Target, a CdiI immunity protein domain-containing protein from Streptosporangiaceae (possibly one domain of it): MEDYQRMIIGQMVERIDLYGSGEIPLPKLVEDIRGLFEAADPRELSIRDSFEEIWAELDAESELRTEPWAPPGLADDAHLREILRRLRSWIEWYGLAPSDP
Starting binder, an 80-residue minibinder: GREERIRERVRERARGLVAQARDAADPDERSRLIKRVRKRRDVIERMLEAMGFSPEQIEEILDLFDESIEEFIREVLEAQ

Predicted structure:
């Protein structure tokens, strides 16, 4: 379980990096991060709530950039960078959280 | 037309949001779904404003989004 969870955390970081290098599009990042989080299946409400807050912002930002009817110019790259920074910080924090010894 | 296509997309987005819900019958998971819905609703509103829709048109489209969310939640709960 801990090894599985650690592997999932590593994959989350890898997905952010793949997005940053242009290898995957933002909607794929959003989907993969959610899927990896649910595969880790943390049970603590505070962990789930804090993840949801960040992920929901990322998901909404992805819609601004991908909806065919979205007007150009609404997306704010600085805002997206801040969301991604918060997401990476959250992942690192979660990876350092002790599995209950 | 454009408005009809937007309404179709709005219903499709509502379906996608509800389909992502882990367990809509669980109050905590429903609360998380509602937070996602609110953020997506704000995005839809911003896009409609930028496109120049009237406040009345925006309200109608956002009402459709809200109604679609409720409809799809009900469908998920009934399937369980």
């Amino acid at each position: 379980m801990e090894d599985y969870q650690r592997m999932i955390i590593g994959q989350m970081v890898e997905r952010i990096d793949l997005y940053g290098s242009g290898e995957i599009p933002l909607p794929k990042l959003v989907e993969d991060i959610r899927g990896l989080f649910e595969a880790a299946d943390p049970r603590e409400l505070s962990i789930r709530d804090s993840f949801e807050e960040i992920w929901a912002e990322l998901d909404a930002e992805s819609e601004l950039r991908t909806e065919p009817w979205a007007p150009p110019g609404l997306a704010d790259d600085a805002h997206l960078r801040e969301i991604l920074r918060r997401l990476r910080s959250w992942i690192e924090w979660y990876g350092l959280a002790p599995s209950d010894p | 037309g454009r408005e009809e296509r937007i309404r179709e997309r709005v219903r499709e987005r509502a379906r996608g949001l509800v389909a992502q819900a882990r367990d809509a019958a669980d109050p905590d998971e429903r609360s998380r779904l509602i937070k996602r819905v609110r953020k997506r609703r704000d995005v839809i509103e911003r896009m409609l404003e930028a496109m120049g829709f009237s406040p009345e048109q925006i309200e109608e489209i956002l009402d459709l989004f809200d109604e679609s969310i409720e409809e799809f939640i009900r469908e998920v709960l009934e399937a369980q």

The binder lays two helices, joined by a loop, against the target. The target's surface there is strongly acidic, with Glu52, Glu53, Glu57, Asp59, Glu63 and Glu67, and it has a greasy patch formed by Ala60, Leu64, Trp69, Ala70, Pro71 and Leu74. In the starting model, arginines and lysines of the binder face the acids, while Met47 in helix 2 sits on the greasy patch. Every structure and every binding outcome below is computed, and none has been tested at the bench.

## Trial 1: Arg40Tyr

The mutation is in the middle of helix 2. Arg40 forms salt bridges with the target's Asp59 and Glu63 and packs against Glu63.

Engagement of the target by the Arg40Tyr variant is predicted to wane. The model finds no reliable placement for the variant, so Tyr40 has no contacts to read. A likely reason is charge: tyrosine is neutral and cannot replace the arginine's pairing with two acids. The baseline stays the starting design.

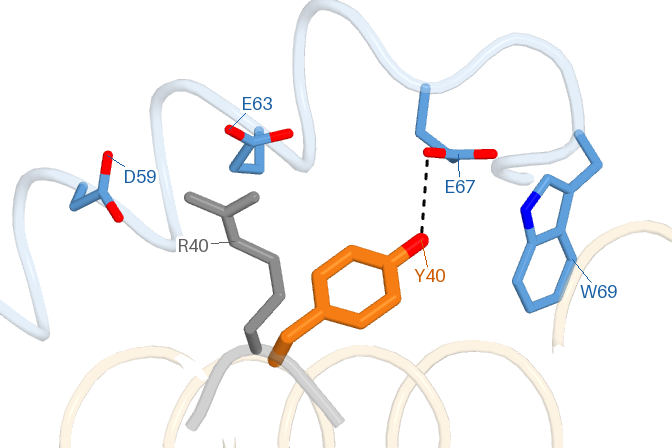
Close-up of Arg40Tyr, with the old side chain in gray, the new one in orange and the target's Asp59, Glu63, Glu67 and Trp69 in blue. Each close-up shows one of several predicted models, with close polar atoms joined by dashes; the text counts only contacts that most of the models share.

## Trial 2: Arg22Thr/Arg32Lys/Ala50Trp

Arg22, in the loop, bridges to the target's Glu38 and Asp41. Arg32, in helix 2, bridges to Asp49 and packs on Arg48 and Glu52. Both lie close to Arg48, a like charge. Ala50, further along helix 2, packs on Pro71 and Leu74.

Were the binder to take on all three, the predicted result would be a large loss of binding. The complex is not modeled with any confidence. Tryptophan is far bulkier than alanine and may not fit at position 50, but the trial cannot separate the three mutations. The baseline is unchanged.

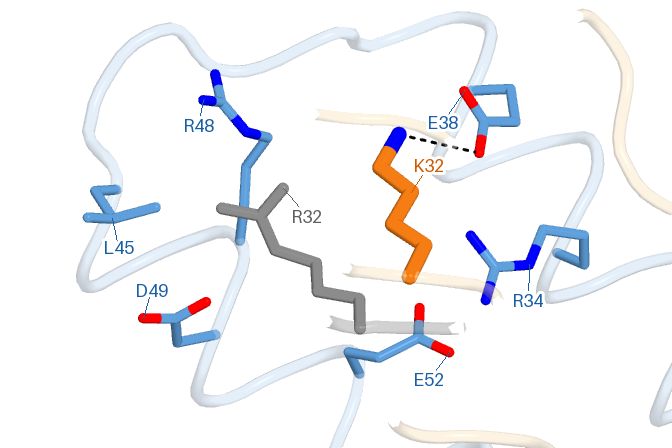
Close-up of Arg32Lys, with the target's Arg34, Glu38, Leu45, Arg48, Asp49 and Glu52.

## Trial 3: Leu48Ala

Leu48 is in helix 2 and packs on the target's Trp69.

Helix 2, facing Trp69: Leu48Ala in the binder is predicted to strengthen binding to the target. Ala48 itself only grazes Trp69, but the binder's Ile44 now packs there. The smaller side chain may make room for that contact. The baseline now carries Leu48Ala.

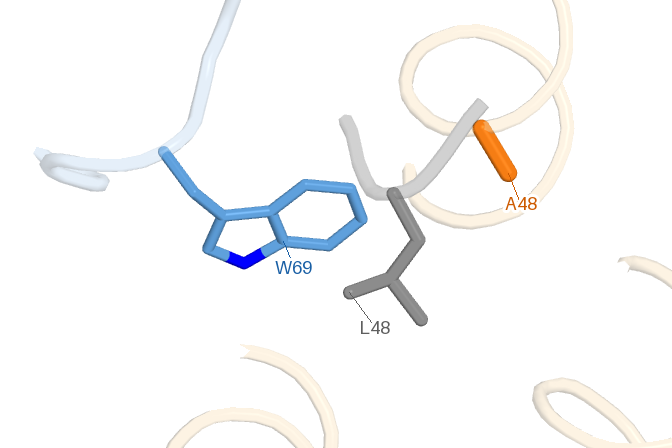
Close-up of Leu48Ala, with the target's Trp69.

## Trial 4: Lys35Thr

Lys35, early in helix 2, makes only slight contact with the target's Asp49.

Change: Lys35Thr. Predicted effect on the binder's hold on the target: tighter. Thr35 packs on Glu52 and Glu53. Charge does not explain the gain, since a positive residue has left an acidic area; the closer packing of a shorter side chain may. Lys35Thr joins Leu48Ala in the baseline.

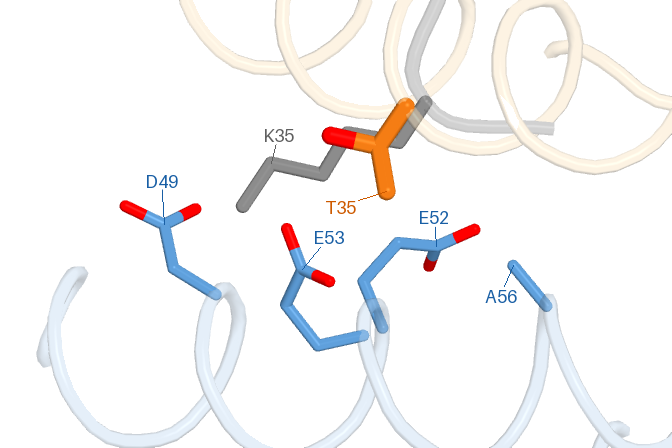
Close-up of Lys35Thr, with the target's Asp49, Glu52, Glu53 and Ala56.

## Trial 5: Arg40Met

Position 40 returns with a flexible, greasy side chain. Arg40 still bridges to the target's Asp59 and Glu63.

Engagement of the target by the Arg40Met variant is predicted to wane. Met40 packs on Ala60 and Glu63, but both salt bridges are gone. Elsewhere, Arg22 loses its bridge to Asp41 and Met47 its packing on Pro71. The lost charge pairing probably outweighs the new packing in this baseline, which stands.

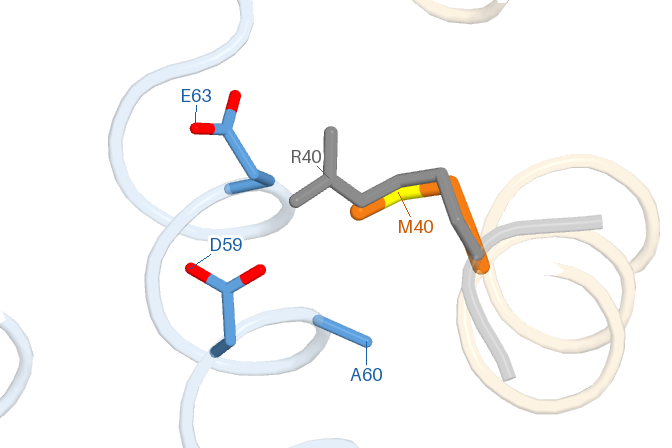
Close-up of Arg40Met, with the target's Asp59, Ala60 and Glu63.

## Trial 6: Met47Phe

Met47, in helix 2, packs on the target's Leu64, Glu67, Trp69, Ala70, Pro71 and Leu74.

Were the binder to take on Met47Phe, the predicted result would be a loss of binding. Phe47 keeps Glu67, Trp69, Ala70 and Leu74 but not Leu64 or Pro71, and Ile44 comes off Trp69. New salt bridges form from Arg13 to Glu67 and from Arg46 to Glu61. The reduced greasy packing may cost more than those bridges return. The baseline stands.

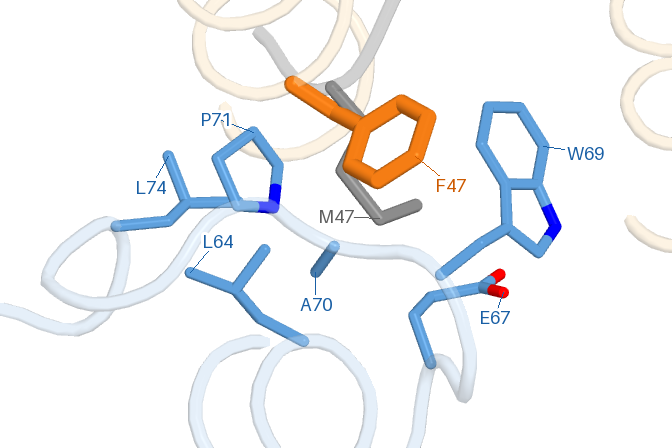
Close-up of Met47Phe, with the target's Leu64, Glu67, Trp69, Ala70, Pro71 and Leu74.

## Trial 7: Arg9Glu/Val10Ile/Arg36Leu

In helix 1, Arg9 bridges to the target's Glu67 and packs on Trp69, while Val10 just reaches Trp69. In helix 2, Arg36 bridges to Glu52 and packs on it and Trp55, with the like-charged Arg34 nearby.

Both helices: Arg9Glu/Val10Ile/Arg36Leu in the binder is predicted to weaken binding to the target greatly. No trustworthy arrangement emerges. Glu9 would put a negative charge near the target's Glu67, a plausible source of repulsion, though the three effects remain entangled. The baseline is kept.

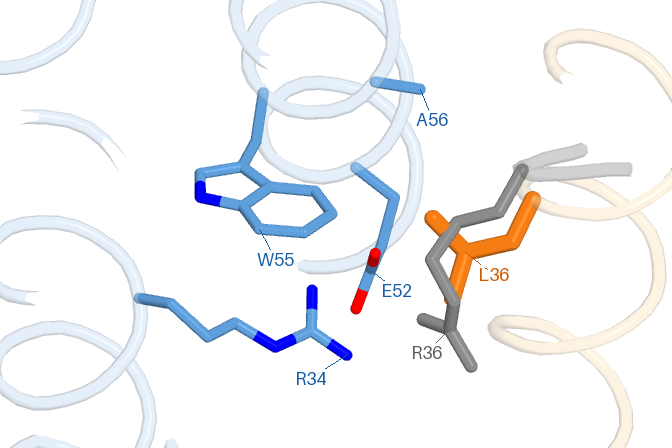
Close-up of Arg36Leu, with the target's Arg34, Glu52, Trp55 and Ala56.

## Trial 8: Leu17Lys

Leu17, in helix 1, has only a marginal contact with the target's Asp59.

Change: Leu17Lys. Predicted effect on the binder's hold on the target: much looser. The model cannot place the variant dependably. The contacts do not explain this, as a lysine near an aspartate might be expected to help. The baseline is unaltered.

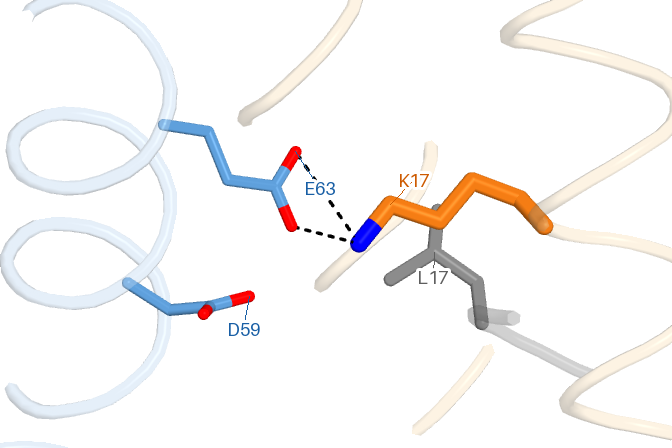
Close-up of Leu17Lys, with the target's Asp59 and Glu63.

## Trial 9: Met47Tyr

Met47 again covers the target's Leu64, Glu67, Trp69, Ala70, Pro71 and Leu74.

Engagement of the target by the Met47Tyr variant is predicted to wane sharply. Tyr47 keeps Trp69, Ala70, Pro71 and Leu74 but loses Leu64 and Glu67. Arg13 gains a bridge to Glu67 and Arg46 one to Glu61; Arg22 loses Asp41, Lys39 loses Glu57 and Ile44 leaves Trp69. Tyrosine's polar hydroxyl may suit this greasy patch poorly. The baseline holds.

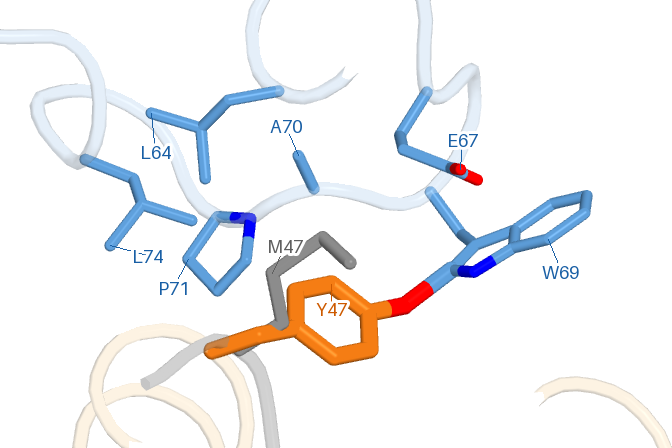
Close-up of Met47Tyr, with the target's Leu64, Glu67, Trp69, Ala70, Pro71 and Leu74.

## Trial 10: Met51Ala

Met51, in helix 2, packs on the target's Trp69 and Pro71.

Were the binder to take on Met51Ala, the predicted result would be a large improvement in binding. Ala51 merely brushes Pro71. Ala48 now packs on Trp69, and Arg13 packs on and bridges to Glu67, while Arg9 gives up its packing on Trp69. Removing bulk may let neighboring residues settle better. The baseline now holds Lys35Thr, Leu48Ala and Met51Ala.

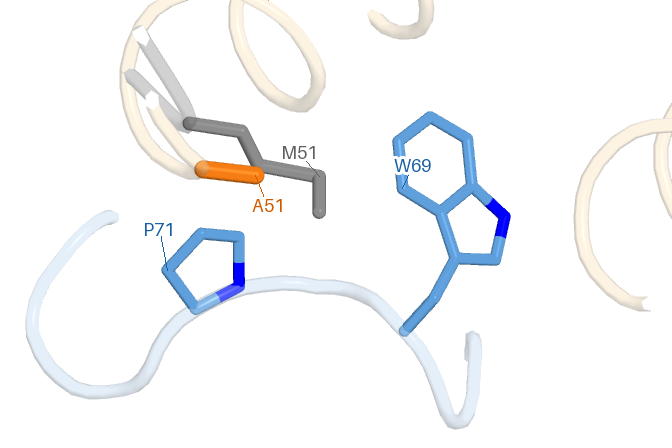
Close-up of Met51Ala, with the target's Trp69 and Pro71.

## Trial 11: Met47Phe

The mutation of trial 6 is repeated in the new baseline, where Met47 packs on the target's Leu64, Glu67, Trp69, Ala70 and Leu74.

Helix 2, on the greasy patch: Met47Phe in the binder is predicted to weaken binding to the target greatly. Phe47 packs on Glu61, Leu64, Arg65, Trp69, Ala70 and Leu74. Arg13 gains a hydrogen bond to Thr66 but loses its packing on Glu67; Arg40 packs on Ala60 and Ile44 on Leu64. Two bridges vanish, Arg22 to Asp41 and Glu29 to Arg48. With packing largely preserved, the contacts do not clearly explain so large a drop. The baseline remains.

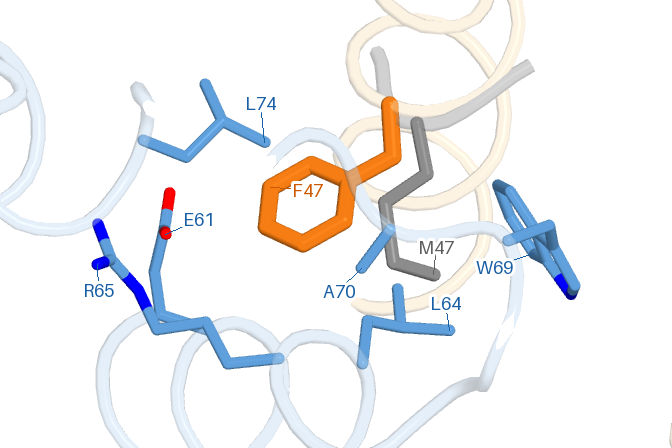
Close-up of Met47Phe, the old binder laid onto the new pose, with the target's Glu61, Leu64, Arg65, Trp69, Ala70 and Leu74.

## Trial 12: Ile6Phe/Asp28Leu/Arg32Lys

Ile6, in helix 1, packs on the target's Trp69. In helix 2, Asp28 packs on Leu45, and Arg32 bridges to Asp49 and packs on Arg48 and Glu52.

Change: Ile6Phe/Asp28Leu/Arg32Lys. Predicted effect on the binder's hold on the target: much looser. Phe6 stays on Trp69, Leu28 packs on Arg48, and Lys32 bridges to Glu38 and packs on Glu52. Arg9 regains Trp69, but Arg13 loses its packing on Glu63 and Arg22 both its bridges, to Glu38 and Asp41. The lost charge pairs may contribute; no single mutation can be blamed. The baseline persists.

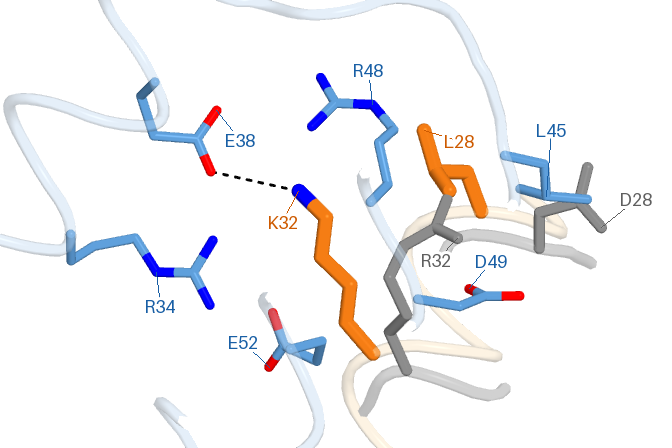
Close-up of Arg32Lys and Asp28Leu, with the target's Arg34, Glu38, Leu45, Arg48, Asp49 and Glu52.

## Trial 13: Arg22Ile/Arg32Asn/Ile44Leu

Arg22 bridges to the target's Glu38 and Asp41, and Arg32 to Asp49. Ile44, in helix 2, packs on Trp69.

Engagement of the target by the Arg22Ile/Arg32Asn/Ile44Leu variant is predicted to wane sharply. Ile22 has no lasting contact with the target, Asn32 packs only on Glu52, and Leu44 stays on Trp69. Arg9 reaches Pro68 and Arg46 bridges to Glu61, while Arg13 loses its packing on Glu67 and Asp28 its packing on Leu45. Giving up two positive charges near acids is a likely, though unisolated, cost. The baseline carries on.

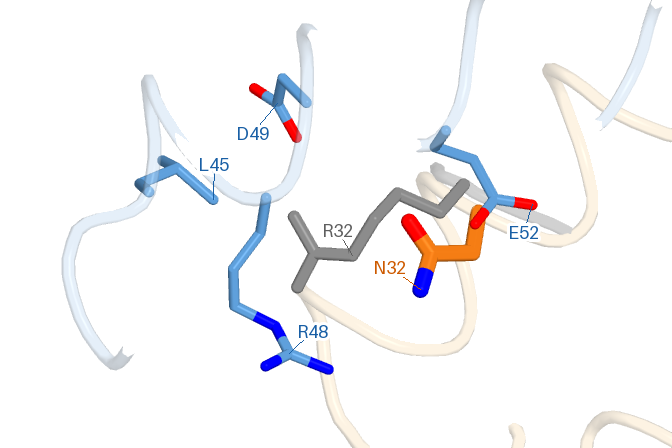
Close-up of Arg32Asn, with the target's Leu45, Arg48, Asp49 and Glu52.

## Trial 14: Val10Phe/Arg46Phe/Met47Trp

Val10 lightly touches the target's Trp69, and Arg46, in helix 2, lightly touches Leu64 and Leu74. Met47 packs on Leu64, Glu67, Trp69, Ala70 and Leu74.

Were the binder to take on these three, the predicted result would be a large loss of binding. The modeled position is too uncertain to interpret. Three added aromatic rings may be too bulky together, but their shares are unknown. The baseline is retained.

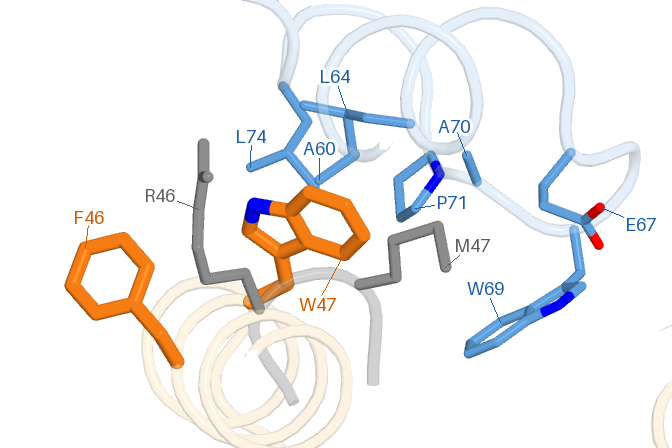
Close-up of Met47Trp and Arg46Phe, the variant laid onto the earlier design's pose, with the target's Ala60, Leu64, Glu67, Trp69, Ala70, Pro71 and Leu74.

## Trial 15: Leu17Lys

The mutation of trial 8 is repeated, now alongside Met51Ala. Leu17 still has only a faint contact with the target's Asp59.

Helix 1, near Asp59: Leu17Lys in the binder is predicted to weaken binding to the target greatly. Again no dependable complex forms. So slight a contact does not explain the loss; the leucine may matter more to the binder's own fold. The baseline keeps Leu17.

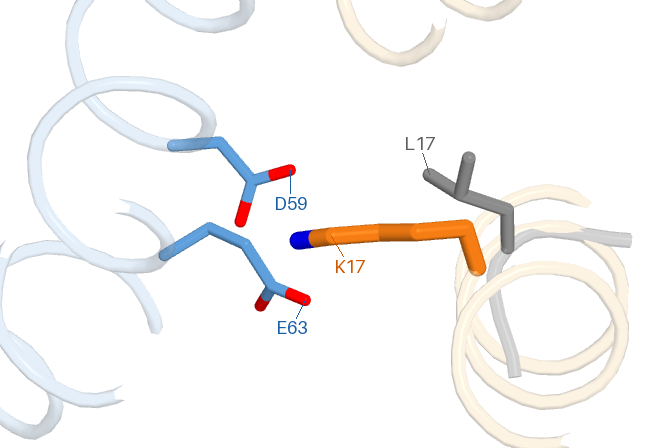
Close-up of Leu17Lys, the variant laid onto the earlier design's pose, with the target's Asp59 and Glu63.

## Trial 16: Glu3Val/Arg40Met/Met47Phe

Glu3, in helix 1, has no lasting contact with the target. Arg40 bridges to Asp59 and Glu63, and Met47 covers the greasy patch.

Change: Glu3Val/Arg40Met/Met47Phe. Predicted effect on the binder's hold on the target: tighter. Val3 still touches nothing steadily. Met40 packs on Leu64, and Phe47 on Glu61, Leu64, Arg65, Trp69, Ala70, Pro71 and Leu74. Arg9 packs on Trp69, and Arg13 hydrogen-bonds to Thr66 and to the backbone of Glu63 but loses its packing on Glu67. Arg22 loses its bridges to Glu38 and Asp41. Met40 and Phe47 may work together around Leu64, but the gain belongs to the set. All three mutations enter the baseline.

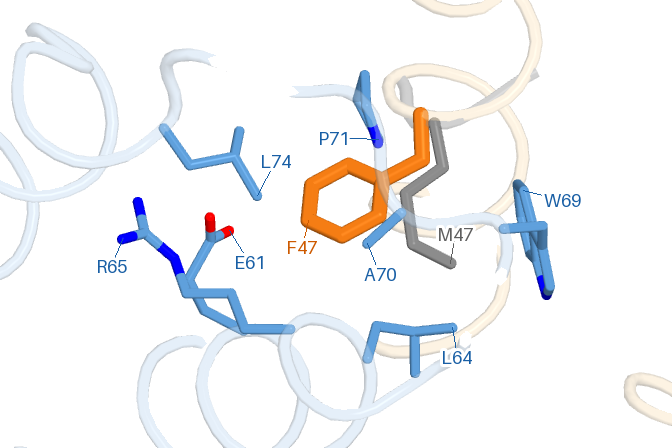
Close-up of Met47Phe, the old binder laid onto the new pose, with the target's Glu61, Leu64, Arg65, Trp69, Ala70, Pro71 and Leu74.

## The overall best

The trial 16 design is the best of the series, with binding predicted to be far stronger than the start's. It carries Glu3Val, Lys35Thr, Arg40Met, Met47Phe, Leu48Ala and Met51Ala.

Best binder: GRVERIRERVRERARGLVAQARDAADPDERSRLITRVRKMRDVIERFAEAAGFSPEQIEEILDLFDESIEEFIREVLEAQ

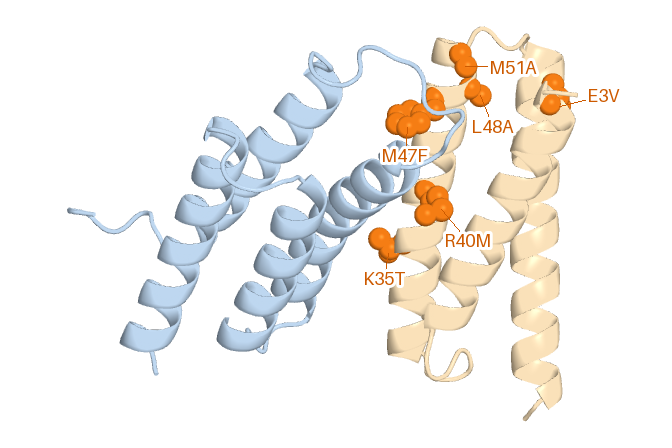
The whole final complex, with the target in pale blue, the binder in pale orange and the side chains that differ from the start as orange spheres.

## What this target wants from a binder

The predictions favor positive side chains facing the target's acids. In the best model, Arg9 and Arg13 pair with Glu67, Arg13 also with Glu63, Arg36 with Glu52, Arg38 with Glu53, Lys39 with Glu53 and Glu57, and Arg46 with Glu61 and Asp77. Replacing Arg9, Arg36 or Arg46 is disfavored, though only seen within failing sets. Arg22 and Arg32 are less certain: sets that change them do badly, yet the best design lacks their salt bridges.

The greasy patch wants a large, nonpolar residue at position 47. Methionine serves there, and phenylalanine is favored only together with Glu3Val and Arg40Met; tyrosine does badly alone, and tryptophan does so within a set. Position 40 depends on context too: arginine beats tyrosine and methionine in single swaps, yet methionine belongs to the best set. Ile6, Val43 and Ile44 add smaller nonpolar contacts with Trp69, Ala60 and Leu64.

Small residues are favored where helix 2 runs close to the target: alanine at 48 and 51, and threonine at 35, each supported by a single-mutation trial. Tryptophan at 50 is a doubtful choice, tested only in a failing set. Lysine at 17 is best avoided, having done badly in two baselines.